Client: My target is a head-tail adaptor protein from Streptomycetaceae: MALFNDQIEIHRAPLVTDDYGKHRDWDNATVVWSGRGAGVPYRRTEKPDEATRETSVRRATCYLPGDVAVDSADRILFQGRAWSPEGDAWKWKLGSRQYTMLNVRTVTK

My starting binder is a nanobody: QVQLVESGGGMVQPGGSLRLSCAASGFTFSKNVIHWVRRAPGKGPEWVSTILVSETSTYYADSVKGRFTISRDNAKNTLYLQMNSLKPEDTALYYCAKSKDHFNFEVEKFEYWGQGTQVTVSS

Co-folded model of the target and the binder:
């Protein structure tokens, strides 16, 4: 994509184990990637309940230049929102250029 | 505790410029997402701008894009809002704010606020 106009950060929290079990420690999260990319919204209306809830949940395909490693528990920040990966990232080459793409949905809590 | 103290407000004519500052303390400023929010007379809070942990990741409301620039100085624990080409509709009390967790961008989820600095744009 020639026009990558979104500022994007990927945040990763360490997984910690304590007396209450495993959880992500967002107080100690780090930015594992930042740069310009594209977030492209789309709709998903496969299920009636999701169609109703879709007014409160947004989905997008996120396009990142290069080979970006994305963890399923990462938070992706762009377009004034926090997003969670939905499914695995995939890679695409066009000539000598490589891109990382993933579907994401908004983080509600 | 967390403290956010805004300054730099004032009266300016339409087309003028102001630079707002927000002095932060009581948390690790460089690791936090910070926002500017404004409240016009008789209206609820309106999100204005956000800067992420990397200093180049910035976001703006459509009403201020191209006119306002958010920035941060992590060495001074200070957030800035450069406001150019000001319009009467920019008149508001301007706050810096943060949520408890750094990935909430909804104004309703912001837990820490300053007292605000007044910006008045009038001829």
């Amino acid at each position: 994509m020639a026009l990558f106009n979104d500022q994007i950060e990927i945040h990763r929290a360490p997984l910690v184990t304590d007396d209450y079990g495993k959880h992500r420690d967002w107080d100690n999260a780090t930015v594992v990637w930042s740069g310009r990319g594209a977030g492209v919204p789309y709709r998903r209306t496969e299920k009636p309940d999701e169609a109703t809830r879709e007014t409160s949940v947004r989905r997008a395909t996120c396009y990142l230049p290069g080979d970006v490693a994305v963890d399923s528990a990462d938070r992706i920040l762009f377009q004034g929102r926090a997003w969670s990966p939905e499914g695995d990232a995939w890679k695409w080459k066009l000539g000598s250029r490589q891109y990382t793409m993933l579907n994401v949905r908004t983080v509600t809590k | 505790q967390v403290q956010l103290v805004e300054s730099g407000g004032g009266m300016v004519q339409p087309g003028g410029s102001l630079r707002l500052s927000c002095a932060a303390s009581g948390f690790t400023f460089s690791k936090n997402v910070i926002h500017w929010v404004r409240r016009a007379p008789g209206k609820g809070p309106e999100w204005v701008s956000t800067i992420l942990v990397s200093e180049t990741s910035t976001y703006y409301a459509d009403s201020v894009k191209g006119r306002f620039t958010i920035s941060r100085d992590n060495a001074k624990n200070t957030l800035y809002l450069q406001m150019n080409s000001l319009k009467p509709e920019d008149t508001a009390l301007y706050y810096c704010a943060k949520s408890k967790d750094h990935f909430n961008f909804e104004v309703e989820k912001f837990e820490y606020w300053g007292q605000g600095t007044q910006v008045t744009v009038s001829s």

Where do they meet?

Consultant: The site is a patch of target strands bearing Q7, E9, H11, V31 and L77, with W26 and G80 on nearby loops. The nanobody's CDR2 gathers around target E9, while its CDR3 lays aromatic rings against target W26 and L77. Numbering runs sequentially along each chain, without an antibody scheme. All the structures and changes in binding we discuss are predictions, not measurements.

Client: Take the nanobody mutant S57Q/F103I. S57 hydrogen-bonds to target E9, and F103 rests against target W26, R75, L77 and A82.

Consultant: It is predicted to be deleterious, so the starting design remains our template, the best design so far. No reliable pose emerges. A longer side chain at 57 or the missing ring at 103 could be responsible.

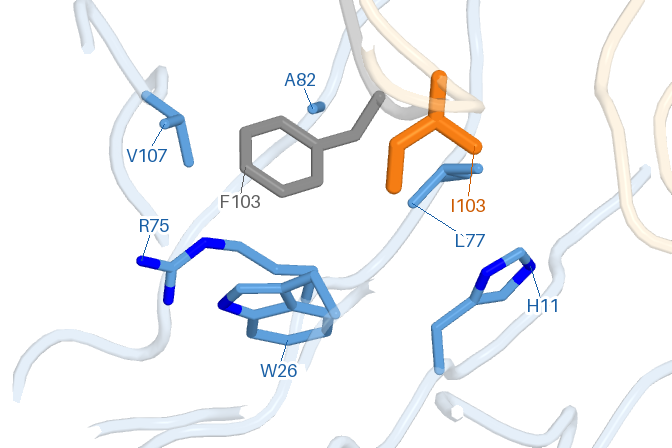
F103I, overlaid on the earlier pose near target W26, R75 and L77, with the old side chain gray, the new one orange and target residues blue. The close-ups each come from a single predicted structure, whose polar contacts are dashed; the text follows the consensus of the predictions, so the two can differ.

Client: What about Y59W/H102K? Y59 hydrogen-bonds to the backbone of target Q7 and touches F78, Q79 and G80. Binder H102 bonds to target H11 and leans on W26.

Consultant: This mutant comes out far ahead in the prediction and becomes the template. W59 keeps the Q7 bond and lies against target L77, F78 and G80, while K102 only grazes H11, W26 and A29. The larger ring may cover hydrophobic L77 better, though either substitution could contribute.

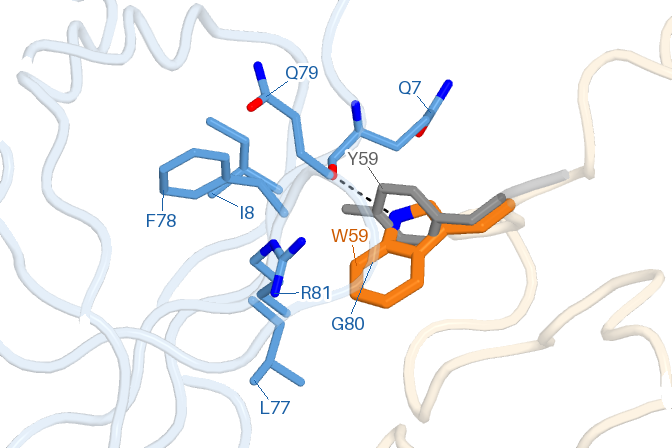
Y59W beside target Q7, L77, F78 and G80.

Client: How does S57R/E106R fare? S57 bonds to target E9, and binder E106 forms a salt bridge with target K109.

Consultant: Predicted affinity is much lower, and the template stays. There is no trustworthy pose to inspect, but arginine might crowd position 57, and reversing the charge at 106 could repel K109.

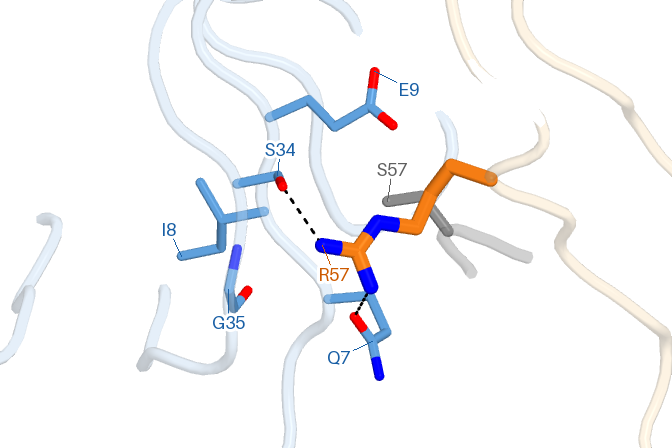
S57R with target Q7, E9 and S34.

Client: And T56V/W59Y? T56 just brushes target Q7, while W59 bonds to that residue's backbone and covers L77, F78 and G80.

Consultant: The pair is predicted to be severely damaging and is dropped. The binder cannot be placed with confidence. This fits a preference for tryptophan at 59, although T56V may share the blame.

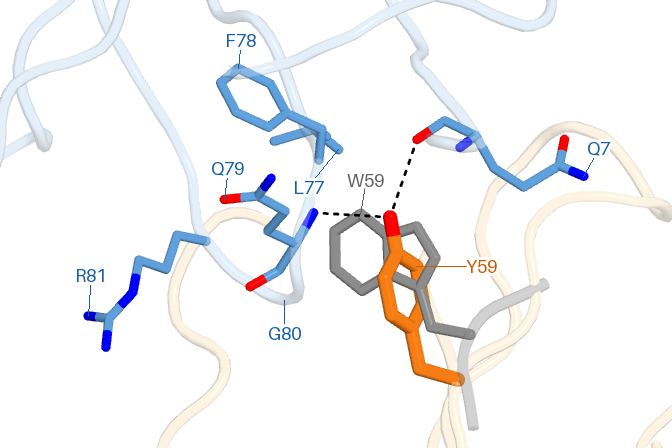
W59Y among target Q7, L77, F78 and G80.

Client: In L52W/S57M, both original residues touch target E9, the serine through a hydrogen bond. L52 also meets target L77.

Consultant: It comes out behind in the prediction, so we keep the template. W52 contacts target H11 and L77, and M57 contacts Q7, E9 and L77 without the hydrogen bond. Binder W59 gains target Q79, and binder D101 a salt bridge to R75, but binder V53 loses its backbone bond to E9 and its contact with H11 and V31. The added bulk probably displaces part of CDR2.

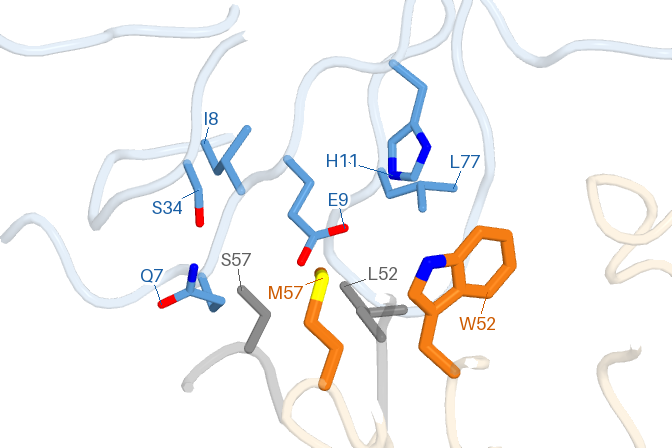
L52W/S57M with target Q7, E9, H11 and L77.

Client: What does S54V do alone? In the template, the backbone of S54 hydrogen-bonds to target E9.

Consultant: It is predicted to be beneficial and joins the template. V54 keeps the backbone bond and nestles against target E9, V31 and S34. Its compact, branched side chain likely adds packing without disturbing the loop.

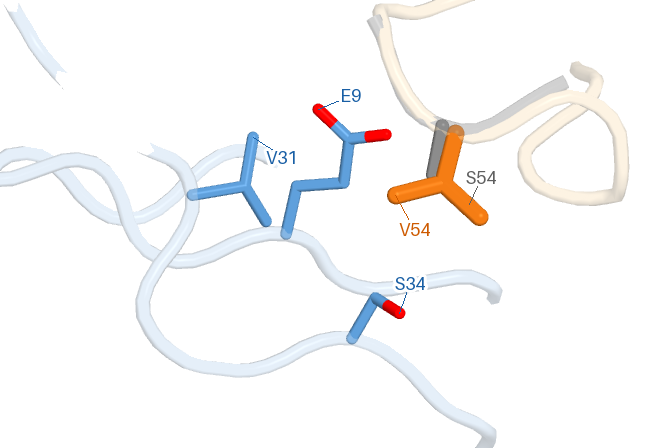
S54V next to target E9, V31 and S34.

Client: Consider S99G/F103Y. S99 has no lasting contact with the target, whereas F103 now sits against target H11, W26, R75, L77 and A82.

Consultant: Predicted affinity is higher, and both substitutions are carried forward. Y103 retains the ring's contacts and adds a hydrogen bond to H11, while G99 still makes no steady contact. The hydroxyl is the likelier cause, but this pair alone cannot establish that.

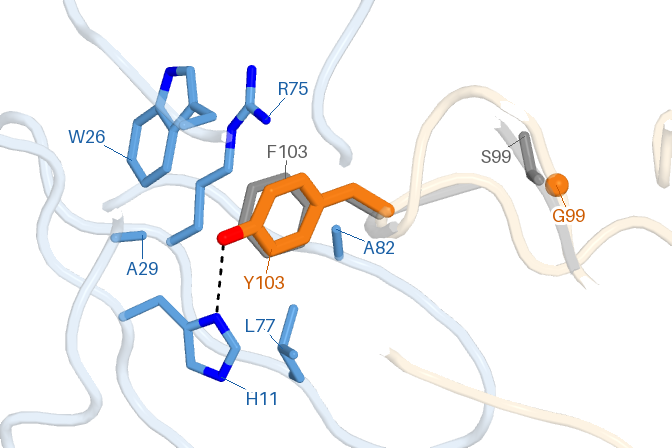
S99G/F103Y with target H11, W26, R75 and L77.

Client: What happens with S57Y/W59L? S57 supplies a bond to target E9, and W59 bonds to the Q7 backbone while covering L77, F78 and G80.

Consultant: The prediction puts it far behind the template, which stands. Y57 spreads over target Q7, I8, E9, S34 and G35, bonding to the G35 backbone, and binder T56 gains a backbone bond to Q7. Yet L59 scarcely reaches G80, binder V54 leaves V31 and S34, and binder F105 leaves A82. Apparently the new contacts cannot replace those surrendered.

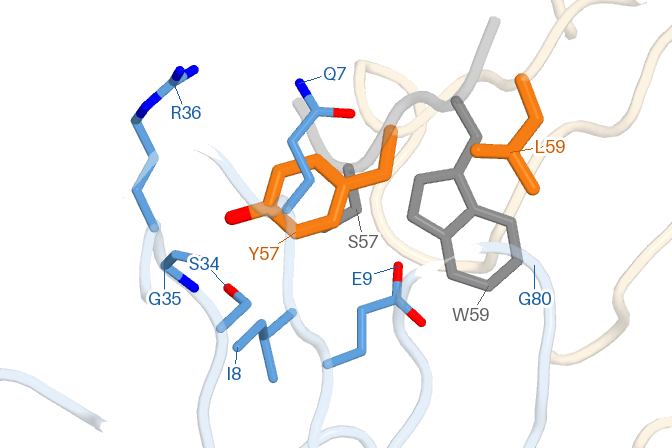
S57Y/W59L near target Q7, E9, G35 and G80.

Client: And S57H/T58P? Beside S57 and its bond to target E9, binder T58 lightly touches target Q7.

Consultant: This is predicted to be strongly deleterious and is set aside. H57 meets target Q7 and S34 instead of E9, P58 still skims Q7, and binder L52 loses target L77. The missing hydrogen bond may matter, as may proline's constraint on the backbone.

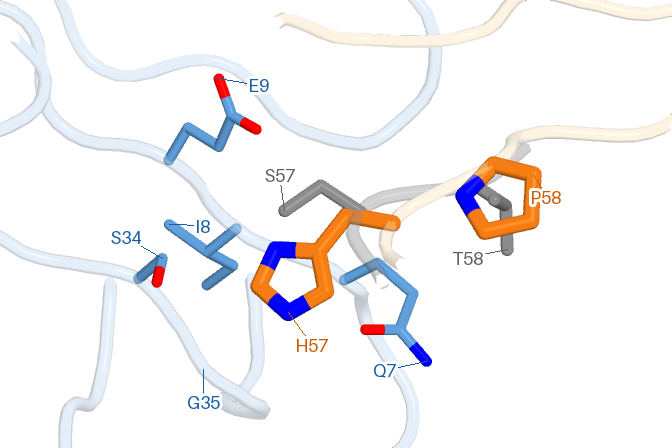
S57H/T58P alongside target Q7, E9 and S34.

Client: How about V54R/K102R? V54 has its backbone bond to target E9 and touches V31 and S34. In this template, K102 bonds to the backbone of target W26.

Consultant: The change is predicted to be neutral, so the template is unchanged. R54 preserves valine's contacts and adds a bond to the V31 backbone. R102 bonds instead to the backbones of target D27 and A29, while binder Y103 loses A82. The gains and losses may simply cancel.

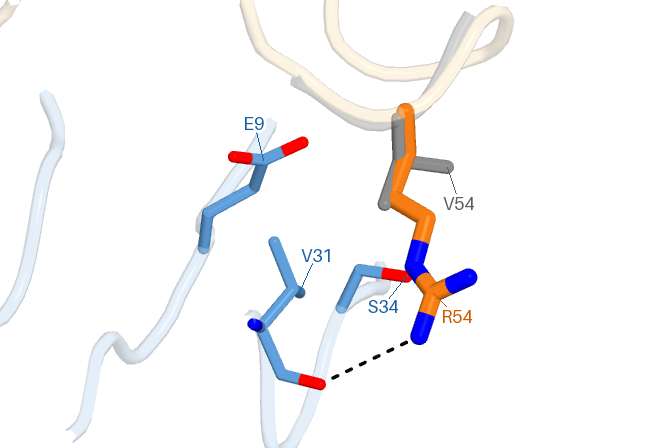
V54R against target E9, V31 and S34.

Client: K102H/Y103F restores two starting residues. K102 bonds to the target's W26 backbone, and Y103 bonds to H11 amid W26, R75, L77 and A82.

Consultant: Predicted affinity is far lower, and neither is kept. H102 rests on W26 without the bond, and F103 trades its usual neighbours for target V107. Removing both hydrogen bonds may let CDR3 slip.

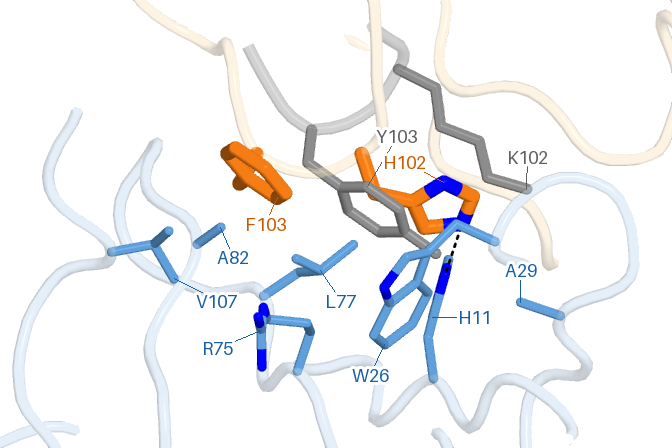
K102H/Y103F with target H11, W26, L77 and V107.

Client: What of V54T/Y103F? V54 lies against target E9, V31 and S34, and Y103 has that bond to H11.

Consultant: It is predicted to be damaging, leaving the template in place. T54 keeps the backbone bond and adds a side-chain bond to E9, but loses V31. F103 stays seated without bonding to H11. Either loss could outweigh the added bond.

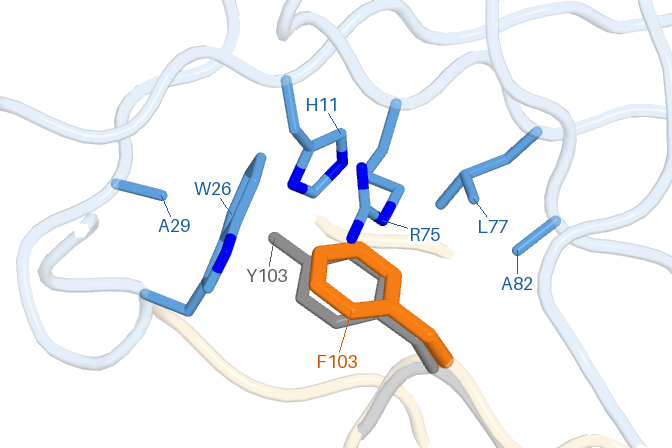
Y103F amid target H11, W26, R75 and L77.

Client: Take V53H/S57F. Both original residues hydrogen-bond to target E9, V53 through its backbone, and V53 also touches target H11 and V31.

Consultant: This mutant falls far behind in the prediction and is not adopted. No dependable pose is available, so crowding around E9 by the two rings is only a guess.

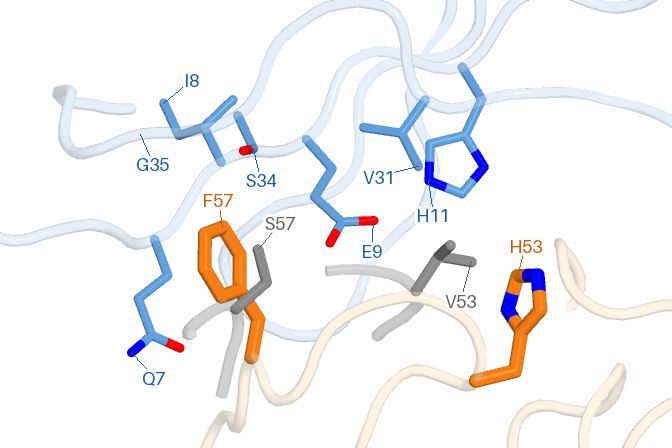
V53H/S57F near target E9, H11 and V31.

Client: And L52F/V54K? L52 contacts target E9 and L77, while V54 bonds to E9 and touches V31 and S34.

Consultant: It is predicted to be highly deleterious, so the template holds. The binder shifts, with F52 against target H11 and L77, and K54 hardly reaching V31. Binder W59 gains packing with Q7 and E9, and binder K102 a salt bridge to D27. However, binder V53 and K54 lack the backbone bonds to E9, V53 leaves V31, and S57 no longer packs against E9. The larger residues seem to unseat CDR2.

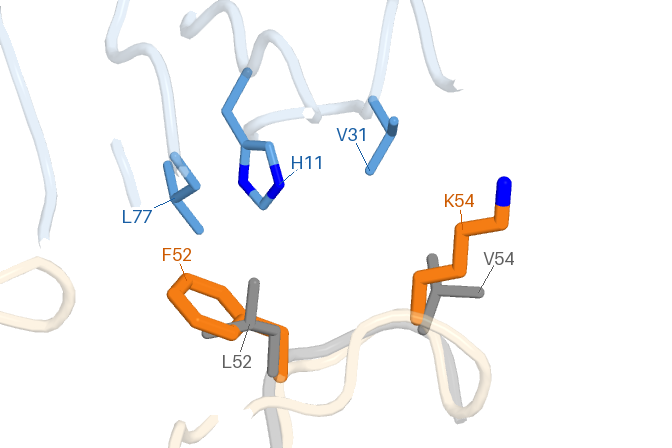
L52F/V54K with target H11, V31 and L77, the old binder overlaid on the new pose.

Client: L52I/V54L changes the same residues, which between them touch target E9, L77, V31 and S34. How does it compare?

Consultant: Its predicted affinity is much lower, and both substitutions are discarded. I52 keeps the same partners, and L54 gives up only S34. The contacts do not explain so large a drop.

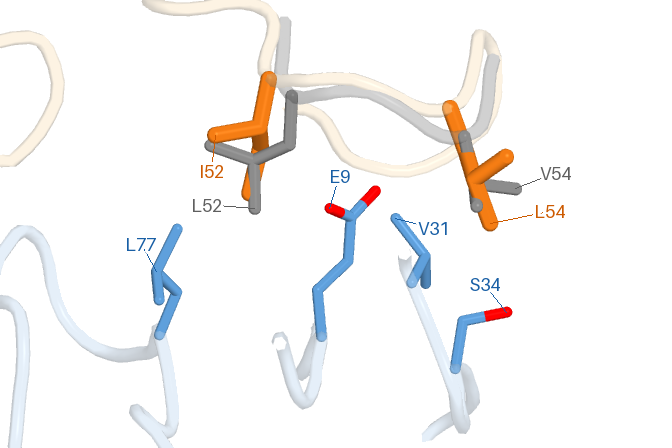
L52I/V54L beside target E9, V31, S34 and L77.

Client: What about Y103F alone? The tyrosine bonds to target H11 and sits among W26, R75, L77 and A82.

Consultant: It comes out behind in the prediction, so Y103 stays. Phenylalanine has the same neighbours but no hydrogen bond. This isolates the hydroxyl as useful, probably through its bond to H11, and suggests that Y103F could account for the V54T/Y103F result.

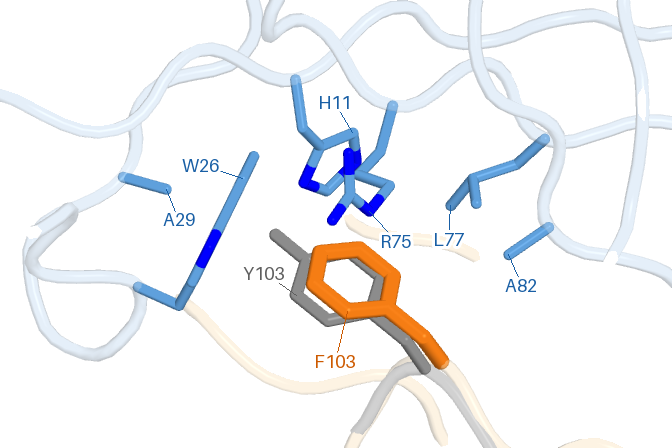
Y103F with target H11, W26, L77 and A82.

Client: Which design is best overall?

Consultant: The template carrying S54V/Y59W/S99G/H102K/F103Y, which comes out far ahead of the start in the prediction and has a confidently modelled interface: QVQLVESGGGMVQPGGSLRLSCAASGFTFSKNVIHWVRRAPGKGPEWVSTILVVETSTWYADSVKGRFTISRDNAKNTLYLQMNSLKPEDTALYYCAKGKDKYNFEVEKFEYWGQGTQVTVSS

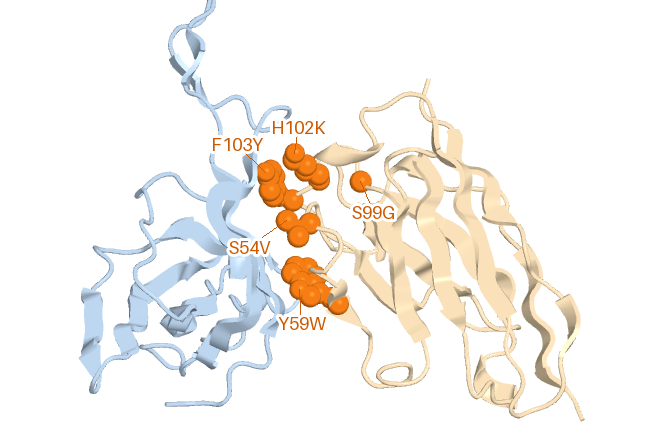
The whole final complex, with the target pale blue, the binder pale orange and side chains that differ from the start as orange spheres.

Client: So what does this target want from a binder?

Consultant: The predictions favor a compact CDR2 around target E9, with backbone bonds from binder V53 and V54, a hydrogen bond from S57, and L52 spanning E9 and L77. At 54, valine beats serine, and arginine is tolerated alongside K102R.

They also favor aromatic rings around target L77: tryptophan at 59 bonding to the Q7 backbone, tyrosine at 103 bonding to H11, and F105, which is never varied. In the final model, binder K102 bonds to the W26 backbone and binder D101 pairs with target K109. Only V54 and Y103 have support from single substitutions.

The predictions argue against enlarging S57, replacing L52 or shrinking W59, although each of those changes comes with a second substitution. They also discourage removing the hydroxyl of Y103, or seeking new contacts at the expense of the hydrogen bonds to target E9.